Target, an XRE family transcriptional regulator from Actinomycetes: MPNERLRGAMAAADVTKRALAERVEVNVKTVERWLTQGRRPHPGLRLAVARELGRDETYLWPELLADGRAAAASLSEIVQIWPTRPRVPHEVWHALMRQASSRIDVLVYAGGFLVESLDFVNIVRTKASANVWIRILLGEHESPEVMARAREEGLPSLPQRCRSTLEYLWETMSSPMVDIRTHRTPLYNSIYRFDDSMLVNTHSYGAYAARSPVQHLQRVPGGQLFDYYLDSFEAVWATGRPALL

Starting binder, a 69-residue minibinder: SPIEEIIKRGNATNLKAFTPRQRRMTAGKLKRTIAHIREELAKAGGARARLLQMQLDHQQRRLAELEAL

Folding the sequences together gives this model.
């Protein structure tokens, strides 16, 4: 995309492409790319060009304002971090579930703690009756991916846990608001989305997921973190198959 | 068996109480589920095939009931 601000600033300063290239010590082709393709110089070069033309970097490359604002908005999406999943208080889980009015999305392998400790079956029933859309992705219990994660995590019962969670949730699928799929995807995160709030549990190689960090993200206009993980959920959802026992 | 009882509970919902939109959505989900069961059944044998056939029969009954409304 052409950079008309840079072109205009060069014209106003009576600085040619060759003169600018010489002054900031780059090839003239590099300046041509800045002008015609909208290529953005490295920070040191941006400062040098701005100095030569008597303009602010943010005038010449206005996307720097958007980048800085996007970074600040994204940082504001991080509400809290817990070092391990059990450190997330039950009242946080229940508050997020209770407040959900439009969507609940869950991406896990097993997520047994939801149905065994947080009364998730009854929450799903209640929220489905209140017309909340509920999408649940579980690891396919006989898949090579679940078996590989079981070995990696040191949890040989993982396939059985995936099946058990599906058994707990089976009756909820009678509601038109509830859609449960299985996936054959190596997960790098578990995702628990409640409207514009999300808990993200990191999966590291060789680390038990229950002993791994959880981030609470709140979607902020212009932020990128919540949307990044939601896009990951949607990508897995698109490959999911109807859940079968 | 315990799994057979779980499958049967999935059919307990009163389909007559669904709105027309809910009926269309449910029909779509049932058709996709039936297609998936058929794919898996073509690859299966023994006890797995029996369990898949039970699930197929249950979902086909639900779809037929829904379409009769």
């Amino acid at each position: 995309m052409p950079n008309e601000r840079l072109r205009g600033a060069m014209a106003a300063a009576d600085v040619t492409k060759r003169a600018l290239a010489e002054r900031v010590e780059v090839n003239v082709k590099t300046v041509e790319r800045w002008l015609t393709q909208g290529r953005r110089p490295h920070p040191g070069l941006r400062l040098a060009v701005a100095r030569e033309l008597g303009r602010d970097e943010t005038y010449l490359w206005p996307e720097l304002l958007a980048d800085g604002r996007a970074a600040a908005a994204s940082l504001s999406e991080i509400v809290q971090i817990w070092p391990t999943r059990p450190r997330v208080p039950h009242e946080v889980w229940h508050a997020l579930m209770r407040q959900a009015s439009s969507r609940i999305d869950v991406l896990v392998y097993a997520g047994g703690f939801l149905v065994e400790s947080l009364d998730f079956v009854n929450i799903v029933r209640t929220k489905a009756s209140a017309n909340v859309w509920i999408r649940i992705l579980l690891g396919e219990h006989e898949s090579p991916e679940v078996m590989a994660r079981a070995r990696e995590e040191g949890l040989p019962s993982l396939p059985q846990r995936c099946r058990s969670t599906l058994e707990y949730l089976w009756e909820t699928m009678s509601s038109p608001m509830v859609d449960i799929r299985t996936h054959r995807t190596p997960l790098y995160n578990s995702i628990y989305r409640f409207d514009d709030s999300m808990l993200v549990n990191t999966h590291s190689y060789g680390a038990y997921a229950a002993r791994s960090p959880v981030q609470h993200l709140q979607r902020v206009p212009g932020g990128q973190l919540f949307d990044y993980y939601l896009d990951s959920f949607e990508a897995v959802w698109a490959t999911g198959r109807p859940a079968l026992l | 068996s315990p799994i057979e009882e779980i499958i049967k509970r999935g059919n307990a919902t009163n389909l007559k109480a669904f709105t027309p939109r809910q009926r269309r959505m449910t029909a779509g989900k049932l058709k996709r589920t039936i297609a998936h069961i058929r794919e898996e059944l073509a690859k299966a044998g023994g006890a797995r095939a029996r369990l898949l056939q039970m699930q197929l029969d249950h979902q086909q009954r639900r779809l037929a009931e829904l379409e009769a409304l």

The target's site spans a helix bearing Glu167, Trp170, Glu171 and Ser174, the loop around Pro176, neighbouring strands, and the tail from Arg241 to Leu245. The binder meets it with three helices and a loop. All mutations are in the binder, and residues numbered above 100 are the target's.

None of these binders has been made or tested; structures and outcomes alike are computed. Each variant is built on and compared with the current lead, initially the starting binder.

## Variant 1

What do aspartates in place of Lys29 and Glu40 do to affinity?

Prediction: They reduce it sharply, leaving no reliable pose. In the lead, Lys29 donates a hydrogen bond to the Val178 backbone, while Glu40 only grazes Leu244. Aspartate cannot donate that bond and may be repelled by nearby Asp179.

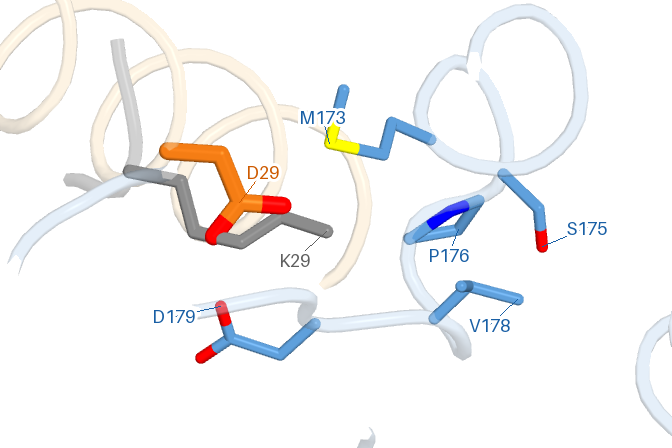
Aspartate in place of Lys29, overlaid on the lead's pose near Val178 and Asp179, with the old side chain gray, the new orange and target residues blue. Here and below, any dashes link polar atoms that lie close in one sampled model; the discussion ignores those that don't recur across predictions.

## Variant 2

Does alanine in place of Ile6, with glycine in place of Glu39, help or harm binding?

Prediction: It harms it. Ile6 nestles against Glu167, Trp170 and Leu245, whereas little alanine reaches only Trp170. Glycine gives up the salt bridge to Arg241. Either loss could be responsible.

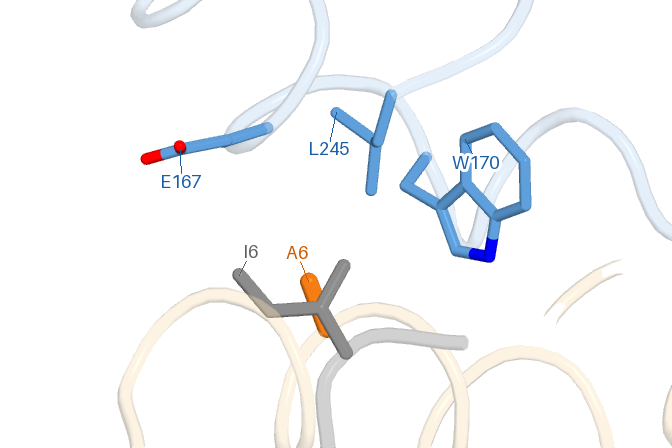
Alanine in place of Ile6, beside Glu167, Trp170 and Leu245.

## Variant 3

Do valine in place of Ile6, lysine in place of Arg9, glutamate in place of Arg48 and isoleucine in place of Leu51 improve or spoil binding?

Prediction: They spoil it badly, and no dependable pose emerges. Three are conservative, but together they disturb Arg9's salt bridge partnership with Glu171 and three residues touching Leu245. Glutamate cannot supply Arg48's hydrogen bond to that backbone.

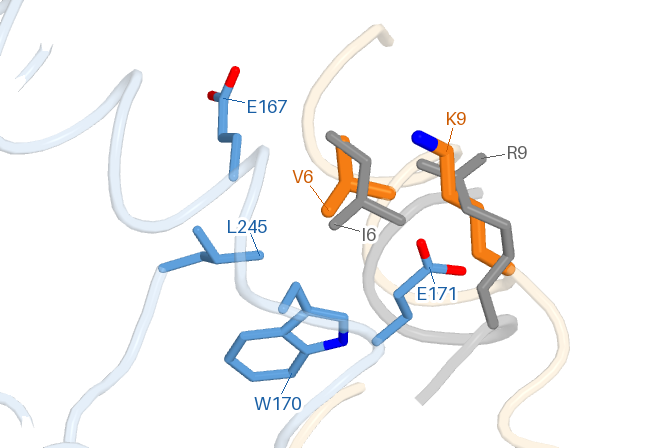
Valine in place of Ile6 and lysine in place of Arg9, with Glu167, Trp170, Glu171 and Leu245.

## Variant 4

If I introduce lysine in place of Arg9 and phenylalanine in place of Ile37, does binding go down?

Prediction: Yes, it drops. Lysine keeps the charge but loses hold of Glu171, suggesting that arginine's reach and forked tip matter. Phe37 meets Leu244 as isoleucine does, while Leu51 slips off Leu245.

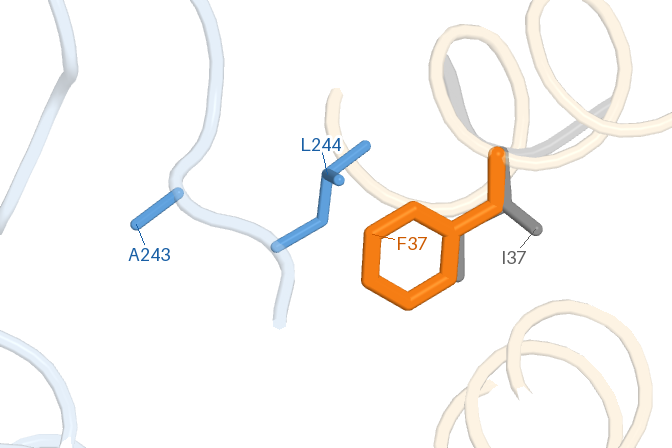
Phenylalanine in place of Ile37, beside Ala243 and Leu244.

## Variant 5

Do phenylalanines in place of Ile7, Leu15 and Thr26, with aspartate in place of Ala35, affect binding at all?

Prediction: Yes, they strengthen it, and this becomes the current lead. Ile7 and Thr26 only brush the target, but Phe7 rests on Trp170 and Leu245, and Phe26 on Pro176. The rings plausibly bury more nonpolar surface. Positions 15 and 35 make no lasting contact before or after.

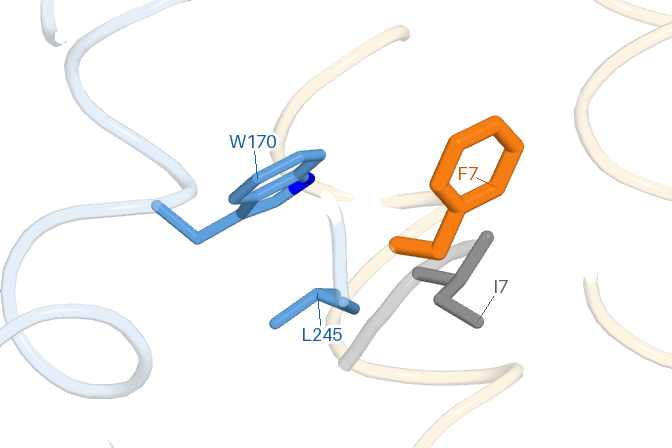
Phenylalanine in place of Ile7, with Trp170 and Leu245.

## Variant 6

Do alanine in place of Ile6, histidine in place of Phe26, aspartate in place of Glu39 and methionine in place of Leu52 weaken or strengthen the grip?

Prediction: They weaken it greatly. Ala6 loses Glu167 and Leu245, and Asp39, perhaps too short, misses Arg241. Arg48 and His36 also lose their hydrogen bonds to the tail. His26 still meets Pro176, and position 52 remains marginal.

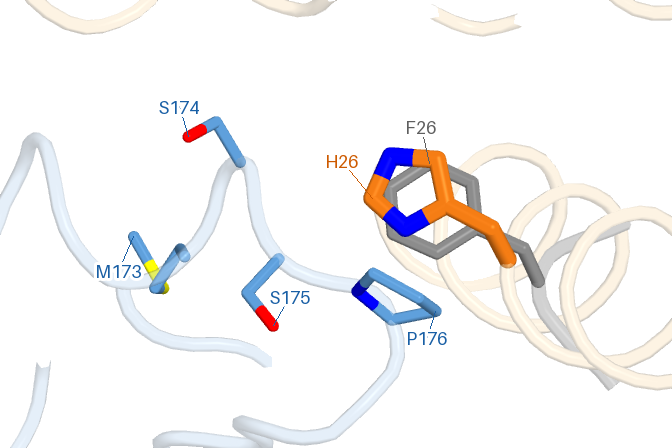
Histidine in place of Phe26, near Ser174 and Pro176.

## Variant 7

What do methionine in place of Ile6 and threonine in place of Phe26 do to affinity?

Prediction: They leave it about the same, so the lead stays. Met6 keeps Trp170 but trades Glu167 and Leu245 for Glu171, while Thr26 scarcely reaches Pro176. Both may be neutral, or their effects may cancel.

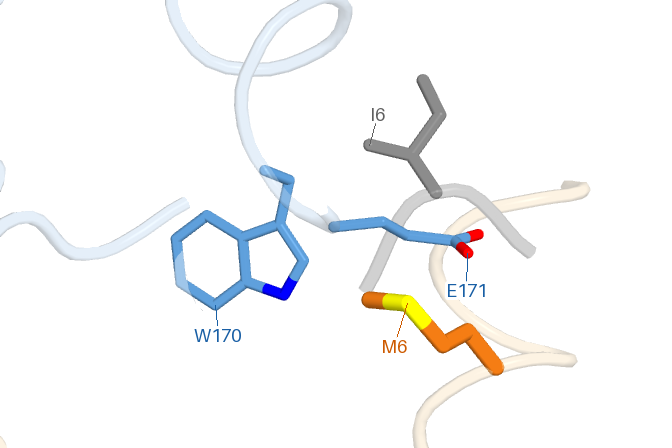
Methionine in place of Ile6, near Trp170 and Glu171, with the old binder overlaid on the new pose.

## Variant 8

Does alanine in place of Phe18, with valine in place of Arg48, help or harm binding?

Prediction: It does great harm, with no trustworthy pose. Alanine removes the ring covering Pro176, and valine's side chain cannot hydrogen-bond to Leu245. Two separate anchors probably go at once.

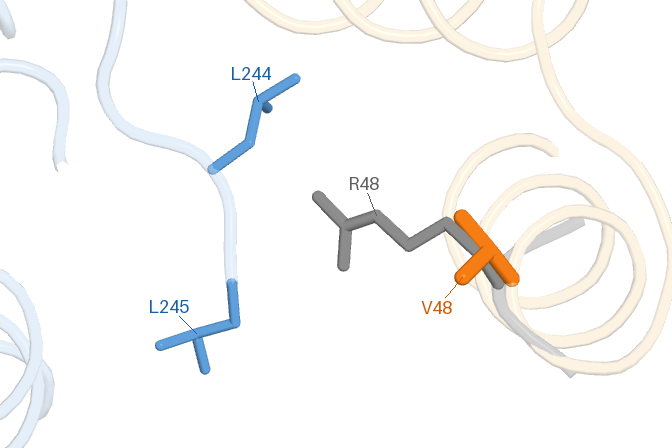
Valine in place of Arg48, overlaid on the lead's pose near Leu244 and Leu245.

## Variant 9

Do lysines in place of Phe26 and Glu39 improve or spoil binding?

Prediction: They spoil it severely. Lys26 leaves Pro176 and just skims Met173. Lys39 loses the salt bridge, and its positive charge is likely unwelcome beside Arg241.

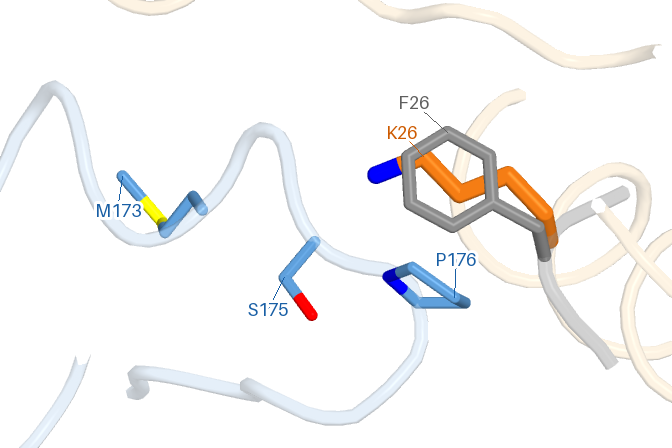
Lysine in place of Phe26, with Met173, Ser175 and Pro176.

## Variant 10

If I introduce methionines in place of Ile6 and Gln55, does binding go down?

Prediction: No, it goes up, giving a new lead. Met6 keeps isoleucine's three partners and adds a backbone hydrogen bond to Trp170. Met55 swaps glutamine's hydrogen bond for nonpolar contact with Leu245, and Thr13 gains a bond to the Ser174 backbone. Flexible, greasy chains may suit this patch, though neither mutation is tried alone.

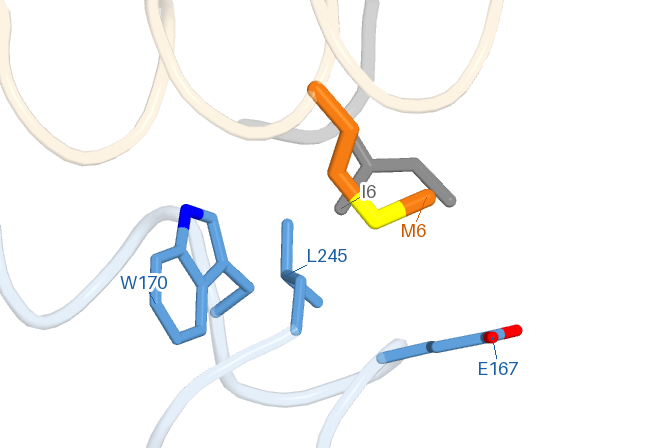
Methionine in place of Ile6, with Glu167, Trp170 and Leu245.

## Variant 11

Do glutamates in place of Ile3 and Arg61, leucine in place of Phe18 and valine in place of Ile37 affect binding at all?

Prediction: Yes, they weaken it. Glu3 abandons isoleucine's nonpolar contact with Leu245, a plausible cause. Leu18 and Val37 retain Pro176 and Leu244 respectively, and position 61 stays out of the interface.

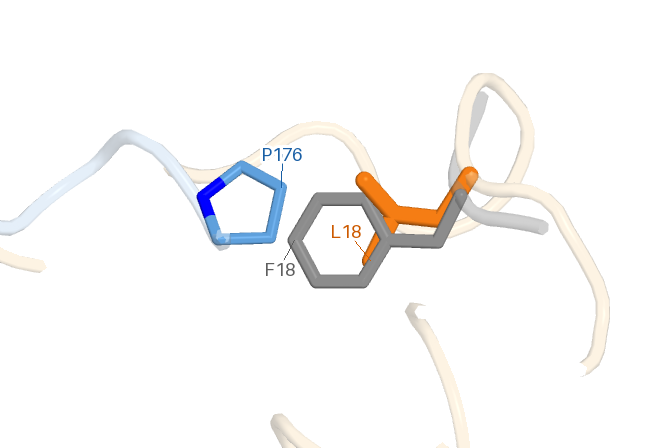
Leucine in place of Phe18, beside Pro176.

## Variant 12

Do valine in place of Phe26 and tryptophan in place of Glu39 weaken or strengthen the grip?

Prediction: They weaken it greatly. Valine still touches Pro176, but uncharged tryptophan offers nothing in return for the Arg241 salt bridge. Met6 also shifts away from Glu167 and Leu245.

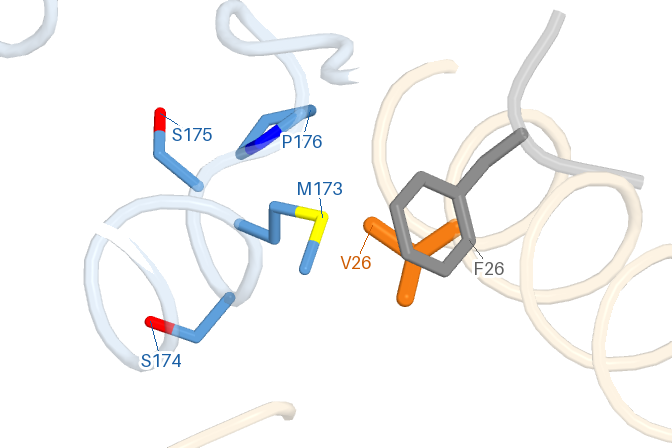
Valine in place of Phe26, beside the stretch from Met173 to Pro176.

## Variant 13

What do proline in place of Gly10, methionine in place of Phe18, glutamine in place of Glu39 and lysine in place of Arg48 do to affinity?

Prediction: They reduce it sharply. Gly10 forms a backbone-to-backbone hydrogen bond with Ser174, which proline loses, probably because it lacks an amide hydrogen and strains helices. Neutral Gln39 drops Arg241, and Lys48 leaves Leu245 for Glu142. Met18 keeps Pro176.

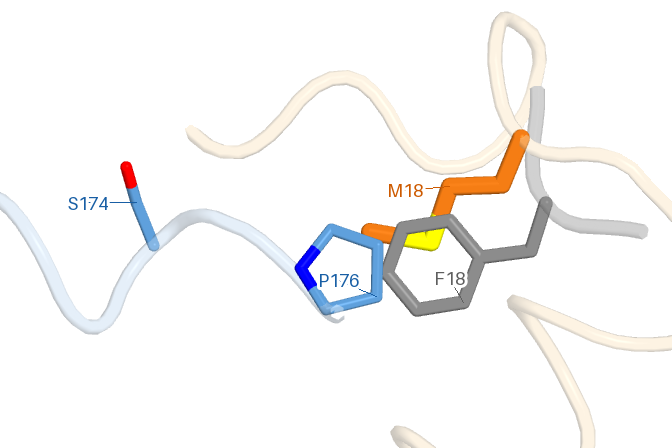
Methionine in place of Phe18, with Ser174 and Pro176.

## Variant 14

Do tryptophan in place of Phe7, valines in place of Asn11 and Ile37, and tyrosine in place of Thr33 help or harm binding?

Prediction: They harm it greatly. Trp7 keeps Trp170 and Tyr33 adds Met173 to its Pro242 contact, but Val11 loses a faint touch on Trp170 and Val37 recedes from Leu244. Thr13 and His36 lose hydrogen bonds. No single change clearly explains so large a fall.

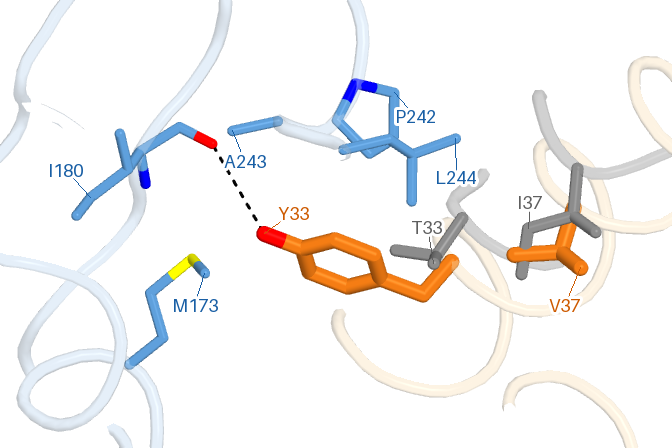
Tyrosine in place of Thr33 and valine in place of Ile37, near Met173, Pro242 and Leu244.

## Variant 15

Do valine in place of Gln22 and isoleucine in place of His36 improve or spoil binding?

Prediction: They spoil it badly. Val22 keeps Pro176 but loses Met177. Ile36 gives up histidine's contact with Arg241 and its hydrogen bond to the Pro242 backbone, so a branched, nonpolar chain may fit the tail less well than a polar ring.

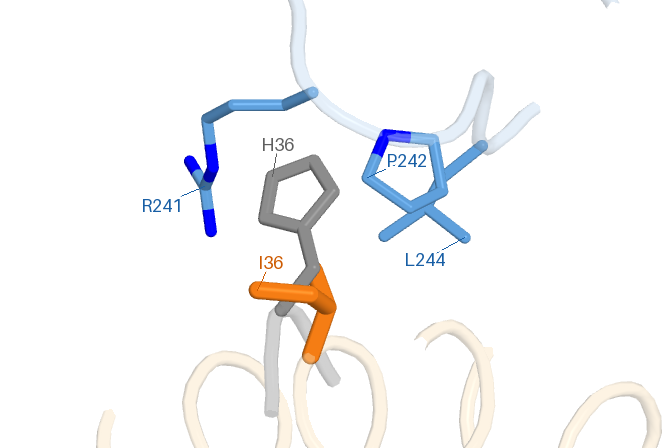
Isoleucine in place of His36, with Arg241, Pro242 and Leu244.

## Variant 16

If I introduce arginine in place of Asn11, alanine in place of Phe18, isoleucine in place of Arg32 and tryptophan in place of Glu39, does binding go down?

Prediction: Yes, steeply, and no credible pose remains. Asn11 only skims Trp170, and Arg32 lies on Pro242 near the like-charged Arg181. Any relief of that repulsion is presumably outweighed by losing Phe18's cover of Pro176 and Glu39's salt bridge.

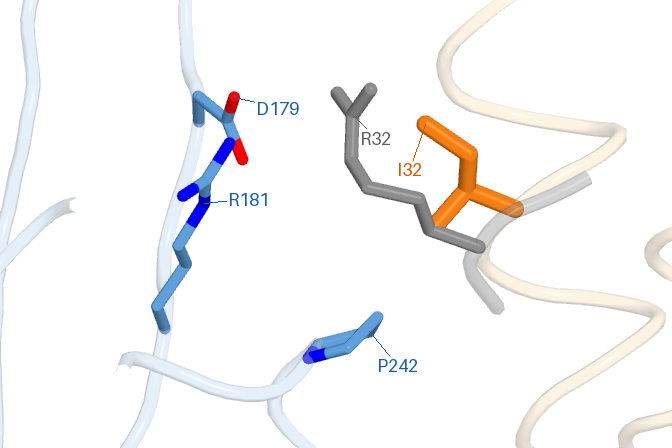
Isoleucine in place of Arg32, near Asp179, Arg181 and Pro242.

## Variant 17

Do phenylalanine in place of Asn11 and leucine in place of Phe18 affect binding at all?

Prediction: Yes, they strengthen it, and this takes the lead. Phe11 turns a glancing touch on Trp170 into real packing, likely helped by its broad ring. Leu18 maintains the Pro176 contact, and Gln22 gains a hydrogen bond to Asn131. Leu18 also appears in the weaker variant 11, so it may simply be tolerated.

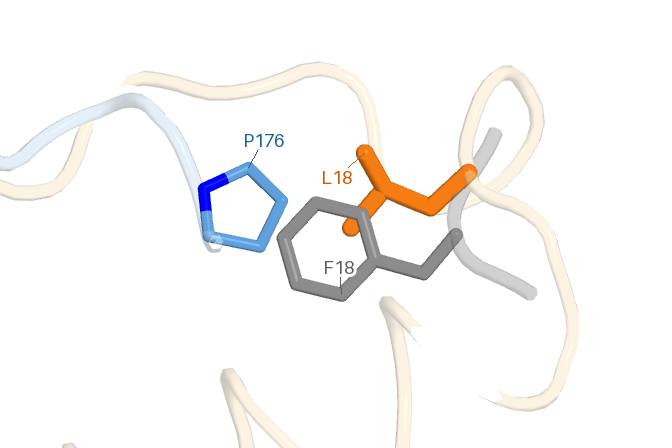
Leucine in place of Phe18, next to Pro176.

## Variant 18

Do aspartate in place of Asn14, histidine in place of Gln22 and tyrosines in place of Thr33 and His36 weaken or strengthen the grip?

Prediction: Neither; it is essentially unchanged, and the lead stays. His22 preserves the Asn131 bond, and position 14 remains out of contact. Tyr33 settles along the tail and bonds to the Ala243 backbone, while Tyr36 keeps histidine's packing but loses its Pro242 bond. Gain and loss may balance.

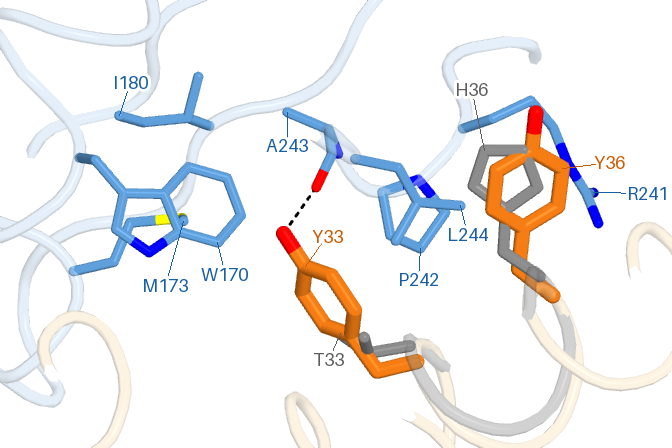
Tyrosines in place of Thr33 and His36, along the stretch from Arg241 to Leu244.

## What the target wants

The best design is variant 17, combining the mutations of variants 5, 10 and 17. It is predicted to bind far better than the starting binder, with a confidently modelled interface.

Final binder: SPIEEMFKRGFATNFKALTPRQRRMFAGKLKRTIDHIREELAKAGGARARLLQMMLDHQQRRLAELEAL

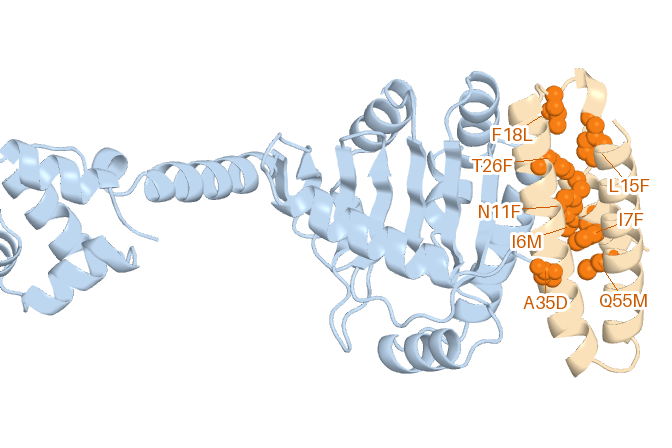
The whole final complex, target pale blue and binder pale orange, with side chains that differ from the start as orange spheres.

The predictions favor large nonpolar side chains at three patches: binder Met6, Phe7 and Phe11 around Trp170; Leu18 and Phe26 on Pro176; and Ile37 and Met55 against Leu244 and Leu245. They also favor keeping the polar anchors: Arg9 to Glu171, Glu39 to Arg241, and Gly10, Lys29 and Arg48 to the target's backbone. Position 36 seems to suit a polar ring.

They argue against alanine at 6 or 18, proline at 10, valine at 37, lysine for arginine at 9 or 48, and charge reversal at 29, 39 or 48. Every variant replacing Glu39 is predicted to bind worse, even with aspartate. Because mutations always come in groups, each single-position preference remains an inference.